Antibody variants against a helical face of TerB

This site asks a binder to cover hydrophobic side chains on a mostly helical surface that also carries acids and bases. Covering the former displaces water from the latter, so charged groups need either a partner or a way out to solvent. The target is the tellurite resistance protein TerB from Rhodobacterales, and the binder is an antibody Fv. All structures and binding effects here are computed; none is measured.

Target sequence: MNMAARKQGGAAVGQLSDQPRLEACIVLYFRMWCDGPDSQEAVWNDLSMGLGQAHGRATLKTLEQLFAICTEHRRRPLMRHAVGCSCLGADEACFANFVATATEGDREDALLIATLLVRADIAPLITSLASDLGLALKTMLMRGQPMPRAQAPAHATLH

Starting Fv: VH: QVQLVQSGAEVKKPGASVKVSCKASGYAIKFSDYNWVRQAPRQGLEWMGMIDAFDGKTRYAQKFKDRVTMTRDTSTSTVYMELSSLRSEDTAVYYCARSNLLEGIGGLNYWGQGTLVTVSS VL: DIVMTQTPLSLSVTPGQPASISCRSSESLLNSNGNTLLYWYLHKPGQPPQLLIYLASNRASGVPDRFSGSGSGTDFTLKISRVEAEDVGVYYCMQSLNGRRTFGGGTKVEIK

Here is the predicted structure of the unmutated complex.
């Protein structure tokens, strides 16, 4: 991570292993979904195993919608670390906290965080998507689903 | 980054069929809905139908229901639109388009370059 | 099928002046989740269509803030606060209710 990324949203703010399970799960799936087709297949495999075909498919659609809106941030991209990185970035921490807050039902706090991620006019939409995603992931974790693990490529991936 | 690259222009005679391909890159094809939209000369945009690349299920506009077939091949990351029993009024530019947001919440924000199909005797 | 009616069919606008395009649907575009499934596109010559507005009022990524969408139910408006030369093209509304899509007839915007 270069000095500019460290001073901005990519700055390391902790270790992924120190985070609550739901928040770590959110960060790992975000990294995997943005990584490429093989990691996207791994996300689907986890959802289908943990939730079954129908609920897994619905959750995948929610996940894609949320992540797409949040990664298409007009003025500044949401900075993420590589799939295999043990560090937690500042943007990733904010995003994971947003989803966890929405899952807990604290809509006012979740909406406030959402305005840090996207324009205020779409904040209610991503808050609803975040609540749905977080509840599904929480269900998977309560059923004993292992933490996400992607097959890392043999070569470095730059983005 | 998502790119959609379509097959080249085609010239067909009335009564023939045409199959236009759309190759996706930068995203796993099976997790997207793909739409086909055409524009005939001096006319507006016309939605023809869509395919859910996950399971291959389709929805067709009523106008094209009996003449259009949309398929996908996940191994080549390619979707196809085949229009049969071609008429001169089927002369148009055919676009494939992908929604960034599933289930109709998002618009069609990734488009192929278009494929001109000319139907002439 | 839901019918989408656009007015006017064409606009000739002096650069820097506002433009307003209306779109009306034959039935409400509000879905069961509270989203209004109405979209605006610009089709410039020689290019694929470009998404401008999604869910009636949200600007797509990279779209200038001089574009705004409004409306609910069956009546919708796209406004361009100051028309620029690069805004020339044909504008379309589109509905996406029930997984089916219908475009309006289009509105051609030209510079005077």
């Amino acid at each position: 991570m270069n000095m500019a990324a460290r001073k901005q949203g990519g700055a390391a703010v902790g270790q992924l292993s120190d985070q609550p399970r739901l928040e770590a799960c959110i960060v790992l799936y975000f990294r995997m979904w943005c990584d490429g087709p093989d990691s996207q297949e791994a996300v689907w495999n986890d959802l289908s195993m943990g939730l079954g075909q129908a609920h897994g498919r619905a959750t995948l659609k929610t996940l894609e919608q949320l992540f797409a809106i949040c990664t298409e941030h007009r003025r500044r991209p949401l900075m993420r670390h590589a799939v295999g990185c043990s560090c937690l970035g500042a943007d990733e921490a904010c995003f994971a906290n947003f989803v966890a807050t929405a899952t807990e039902g604290d809509r006012e706090d979740a909406l406030l965080i959402a305005t840090l991620l996207v324009r205020a006019d779409i904040a209610p939409l991503i808050t609803s998507l975040a609540s749905d995603l977080g509840l599904a992931l929480k269900t998977m974790l309560m059923r004993g689903q292992p933490m996400p693990r992607a097959q890392a490529p043999a070569h470095a991936t730059l983005h | 980054q998502v790119q959609l690259v379509q097959s080249g222009a085609e010239v067909k005679k009335p009564g023939a069929s045409v199959k236009v391909s759309c190759k996706a890159s930068g995203y796993a094809i099976k997790f997207s809905d793909y739409n086909w939209v055409r524009q005939a000369p001096r006319q507006g945009l016309e939605w023809m139908g869509m395919i859910d690349a996950f399971d291959g299920k389709t929805r067709y506009a009523q106008k094209f229901k009996d003449r259009v077939t949309m398929t996908r091949d996940t191994s080549t990351s390619t979707v196809y639109m085949e229009l049969s029993s071609l008429r001169s009024e089927d002369t148009a530019v055919y676009y494939c388009a992908r929604s960034n947001l599933l289930e109709g919440i998002g618009g069609l924000n990734y488009w192929g370059q278009g494929t001109l199909v000319t139907v002439s005797s | 099928d839901i019918v989408m009616t656009q007015t006017p069919l064409s606009l000739s606008v002096t650069p820097g002046q506002p433009a307003s395009i209306s779109c009306r649907s034959s039935e409400s575009l509000l879905n069961s989740n509270g989203n209004t499934l109405l979209y605006w596109y610009l089709h410039k010559p020689g290019q694929p269509p470009q998404l401008l507005i999604y869910l009636a009022s949200n600007r797509a990524s990279g779209v200038p803030d001089r574009f705004s969408g409004s409306g609910s139910g069956t009546d919708f408006t796209l406004k361009i606060s100051r028309v620029e030369a690069e805004d020339v093209g044909v504008y379309y509304c589109m509905q996406s209710l029930n997984g089916r899509r219908t475009f309006g007839g289009g509105t051609k915007v030209e510079i005077k």

Binder residues are marked HC or LC for heavy or light chain, and numbering is sequential along each chain.

The first candidate makes the swap HC Gly107→Met in CDR-H3 and is expected to be a stronger binder than the start. The starting Fv cannot be placed reliably on TerB, whereas here the methionine rests against target His73. A flexible, nonpolar side chain plausibly supplies a foothold that glycine cannot. This becomes the parent, the best design so far, on which further swaps are made.

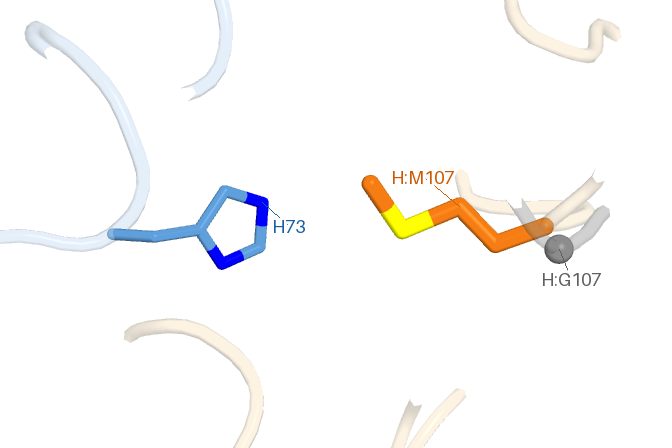
HC Gly107→Met beside target His73, with the old residue in gray, the new one in orange and the target in blue. The close-ups each come from a single predicted structure, whose polar contacts are dashed; some don't hold up in repeat predictions, and the text doesn't count them.

HC Tyr27→Met, in CDR-H1, underperforms the parent in silico by a wide margin. The tyrosine lies against target Trp33 and Gln40 and hydrogen bonds to target Glu64; with methionine, no dependable binding mode emerges. This parent seems to rely on the ring or its hydroxyl to settle on the target, and the tyrosine stays.

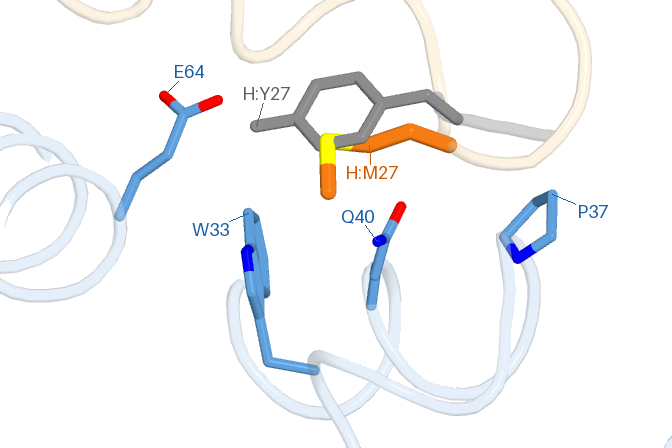
HC Tyr27→Met with target Trp33, Pro37, Gln40 and Glu64.

A candidate pairing LC Asn35→Tyr in CDR-L1 with LC Arg59→Tyr in CDR-L2 outperforms the parent in silico. LC Tyr35 packs against target Leu125, which the asparagine only grazes. LC Tyr59 merely brushes target His73 and Arg119, but removes a positive charge from beside that arginine. Better hydrophobic cover or less repulsion could each be responsible, and both swaps go forward.

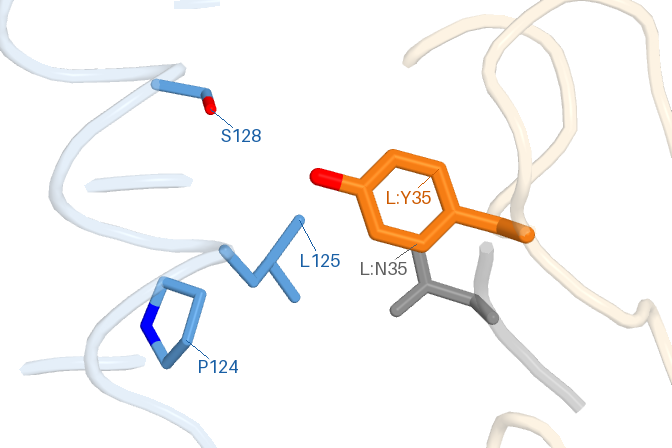
LC Asn35→Tyr with target Pro124, Leu125 and Ser128.

LC Ser61→Asn, in CDR-L2, leaves predicted binding about the same. The serine hardly reaches target Glu72, while the asparagine leans on it and hydrogen bonds to its backbone. The new bond may only repay the cost of taking an amide out of water. The parent keeps serine.

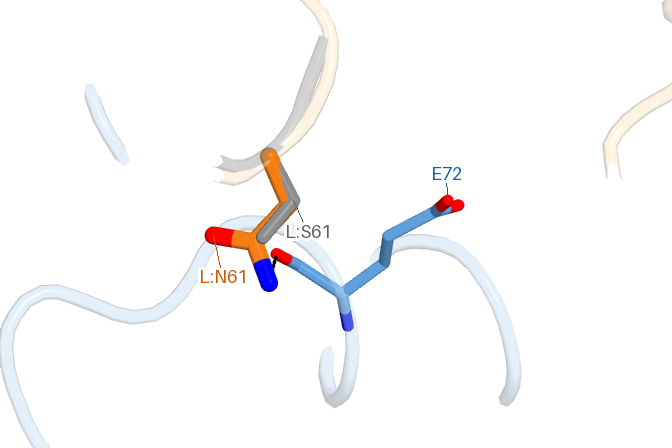
LC Ser61→Asn beside target Glu72.

With HC Leu102→Tyr in CDR-H3, the Fv is expected to be a stronger binder. Both side chains sit against target Gln65, so that contact does not explain the gain. Nearby, however, HC Asn100 acquires a hydrogen bond to target Glu64, suggesting that the loop seats differently. The tyrosine is kept.

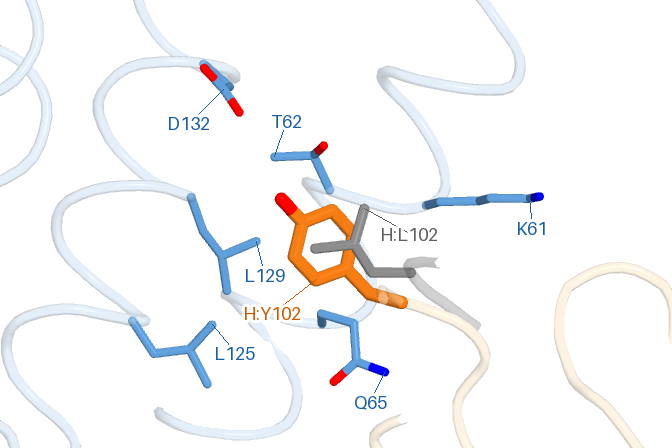
HC Leu102→Tyr with target Lys61, Thr62, Gln65, Leu125, Leu129 and Asp132.

The next candidate combines HC Tyr27→Met, HC Tyr110→Pro, LC Asn58→Leu and the reversion LC Tyr59→Arg, and it outperforms the parent in silico. HC Met27 trades the tyrosine's contact with target Gln40 for packing against Trp33 and Glu64. HC Pro110, in CDR-H3, gives up contact with target Glu72. In CDR-L2, LC Leu58 settles on target Asp121, where asparagine only skims Arg119, Asp121 and Ile122. LC Arg59 makes a backbone hydrogen bond to target Arg119, although like charges are again close.

Elsewhere, HC Asn100 gains packing and a hydrogen bond to the backbone at target Lys61, HC Tyr102 reaches target Thr62, and HC Ile105 eases off target Leu125. The interface appears to readjust broadly, and this comparison cannot credit any single swap. All four pass into the parent, including the methionine that fared so poorly earlier.

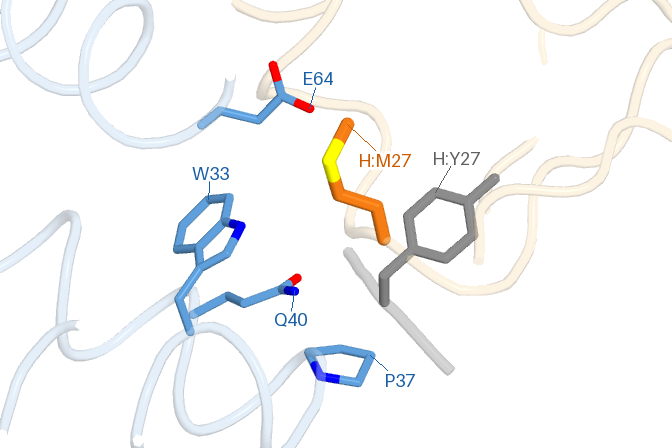
HC Tyr27→Met, one of the four swaps, with target Trp33, Pro37, Gln40 and Glu64.

Together, HC Lys30→Arg, HC Phe54→Pro, HC Arg98→Asn and LC Ser61→Glu give what is expected to be a much weaker binder. It has no reliable placement, so only the parent shows what is at stake. There, HC Lys30 in CDR-H1 and HC Arg98 in CDR-H3 form salt bridges with target Glu41 and Glu64, respectively. HC Phe54 in CDR-H2 covers target Trp44 and Arg57, and LC Ser61 now engages target Glu72 and His73. Losing a charge pair, removing a ring or bringing two glutamates together could each hurt, but the blame cannot be divided. None is kept.

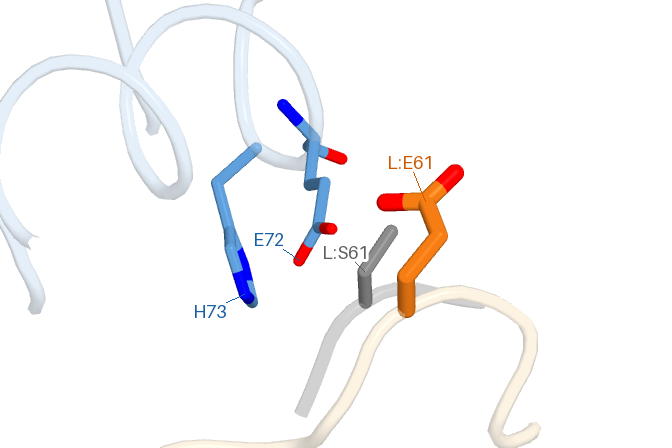
LC Ser61→Glu with target Glu72 and His73.

The reversion HC Met27→Tyr underperforms the parent in silico. Both residues contact target Trp33, but tyrosine pairs this with Gln40 and methionine with Glu64. The tyrosine lacks the hydrogen bond to Glu64 that it makes in the earlier parent, which may be why the preference has flipped. Methionine is favored in this background and stays.

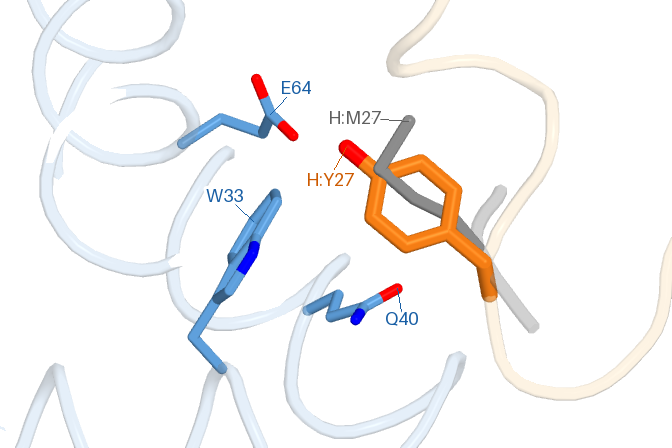
HC Met27→Tyr with target Trp33, Gln40 and Glu64.

HC Ile105→Tyr, in CDR-H3, is expected to make a far weaker binder. Isoleucine just grazes target Leu125, whereas tyrosine presses on Gln65, Ile69 and Leu125, and HC Leu101 gains contact with target Lys61. Yet HC Asn100 loses its hold on Lys61, and HC Tyr102 leaves target Thr62. The bulky ring probably wins its contacts by shifting the loop off better ones, and the parent stands.

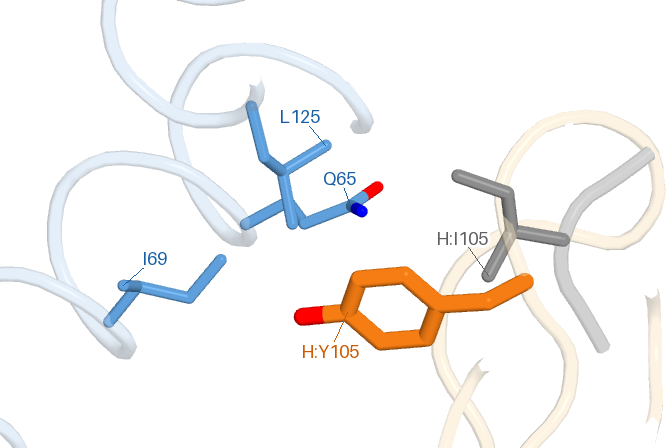
HC Ile105→Tyr with target Gln65, Ile69 and Leu125.

In CDR-H2, HC Asp52→Leu underperforms badly in silico. The aspartate forms a salt bridge with target Arg57, and leucine finds no lasting partner. HC Met27 also loses its packing and HC Asn100 its bond to the backbone of target Lys61. New CDR-H3 contacts with target Leu60, Lys61 and Gln65 do not compensate, suggesting that the charge pair helps position the whole heavy chain. Aspartate is retained.

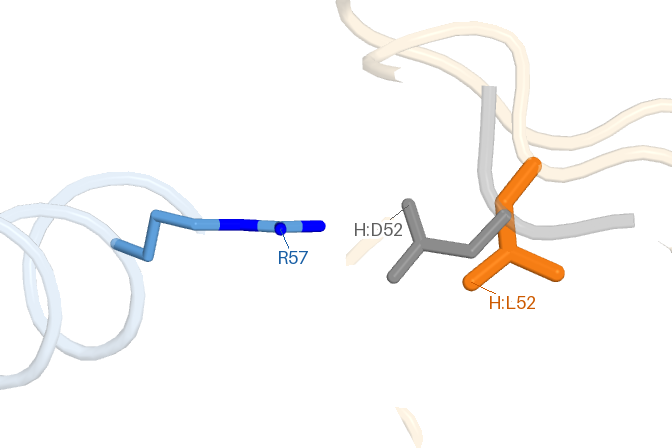
HC Asp52→Leu beside target Arg57.

The candidate with HC Leu101→Glu, in CDR-H3, outperforms the parent in silico and replaces it. Either residue makes only glancing contact with target Lys61, so the contacts leave the gain unexplained. Longer-range attraction to the lysine, or less exposed hydrophobic surface, is possible, but no salt bridge appears.

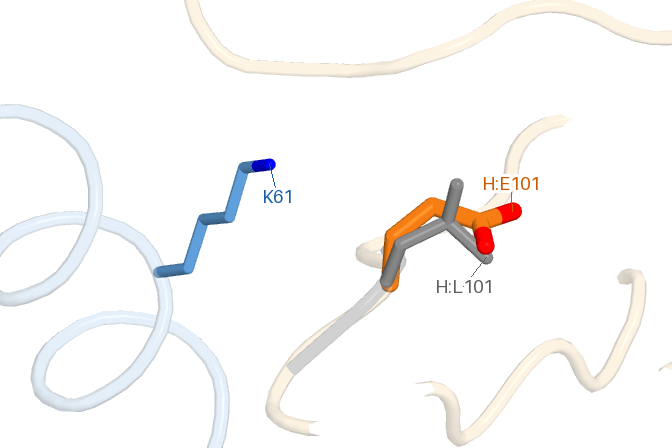
HC Leu101→Glu beside target Lys61.

HC Tyr102→Asn comes out level with the parent in silico. The tyrosine here lies on target Thr62 and Leu129 and hydrogen bonds to Asp132. Asparagine instead contacts target Lys61 and Gln65 and hydrogen bonds to Thr62 and Gln65. Meanwhile, HC Asn100 comes off Gln65, and the LC backbone bonds to target His73 lapse. Gains and losses seem to cancel, and tyrosine remains.

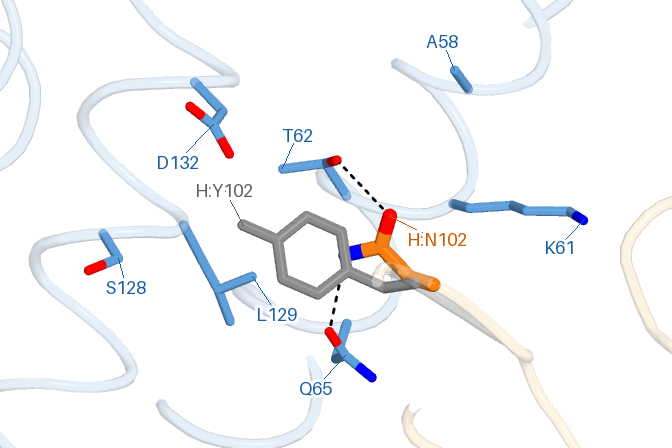
HC Tyr102→Asn with target residues including Lys61, Thr62, Gln65, Leu129 and Asp132.

LC Ser61→Gly makes no appreciable difference to predicted binding. Serine packs against and hydrogen bonds with target Glu72 and His73, while glycine scarcely meets them, and LC Arg59 loses its backbone bonds to target His73 and Arg119. These bonds apparently contribute little net stability. The parent is unchanged.

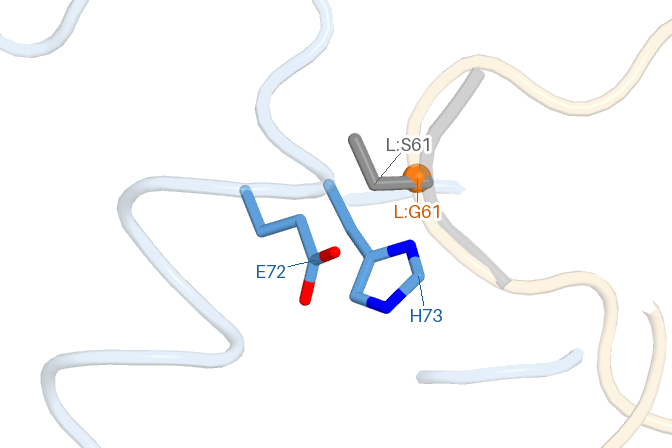
LC Ser61→Gly with target Glu72 and His73.

With HC Asn100→Tyr in CDR-H3, the Fv is expected to be a much weaker binder. Asparagine fits against target Lys61 and Gln65, hydrogen bonding to the Lys61 backbone and to Glu64. Tyrosine keeps only the Gln65 contact, and the LC backbone bonds to target His73 disappear too. Since other candidates shed those LC bonds without penalty, losing the small amide is the likelier cause. The swap is dropped.

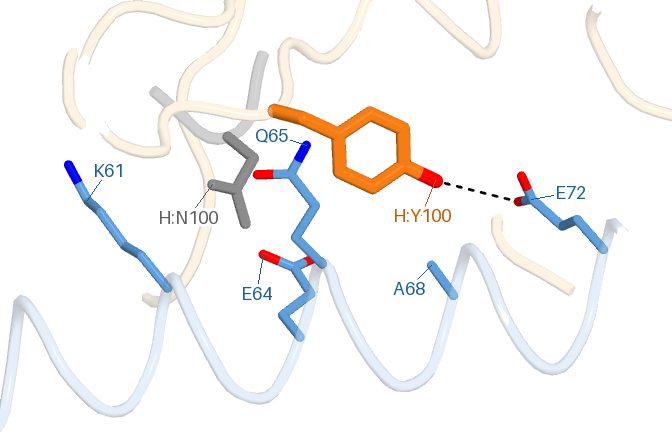
HC Asn100→Tyr with target Lys61, Glu64, Gln65, Ala68 and Glu72.

The best design overall is thus the parent formed by HC Leu101→Glu. It also carries HC Met27, Tyr102, Met107 and Pro110, with LC Tyr35 and Leu58. Its interface is confidently modelled, and it is expected to be a far stronger binder than the start.

Final Fv: VH: QVQLVQSGAEVKKPGASVKVSCKASGMAIKFSDYNWVRQAPRQGLEWMGMIDAFDGKTRYAQKFKDRVTMTRDTSTSTVYMELSSLRSEDTAVYYCARSNEYEGIGMLNPWGQGTLVTVSS VL: DIVMTQTPLSLSVTPGQPASISCRSSESLLNSNGYTLLYWYLHKPGQPPQLLIYLASLRASGVPDRFSGSGSGTDFTLKISRVEAEDVGVYYCMQSLNGRRTFGGGTKVEIK

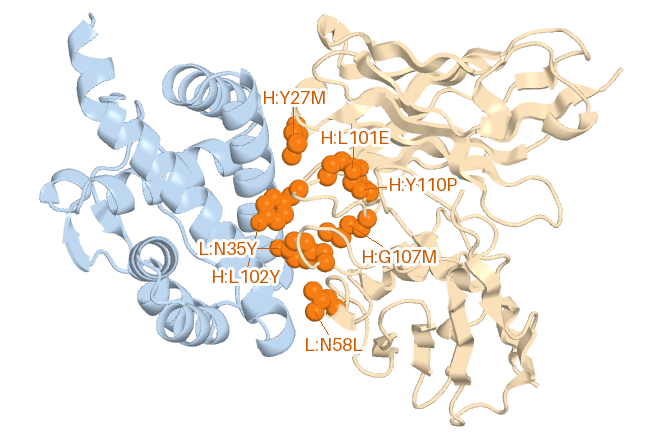
The final complex, with TerB in pale blue, the Fv in pale orange and side chains that differ from the start as orange spheres.

Against this face of TerB, the predictions favor matched charges beside hydrophobic packing. That means an acid at HC 52, joined by HC Asp55, for target Arg57, and bases at HC 30 and 98 for target Glu41 and Glu64. HC Phe31 and Phe54 cover the region around target Trp33 and Trp44. Of these binder residues, only HC Asp52 is tested alone. The neighboring choice of methionine or tyrosine at HC 27 depends on the rest of the design.

In CDR-H3, the predictions favor a small amide at HC 100, glutamate over leucine at HC 101, a hydrogen-bonding side chain at HC 102, and methionine over glycine at HC 107, although its early contact does not persist. LC Tyr35 and Leu58 add packing against target Leu125 and Asp121, while LC 61 tolerates serine, asparagine or glycine. The swaps to avoid are those that remove the HC 52 charge or put a bulky ring at HC 100 or 105, even where the ring itself gains contacts.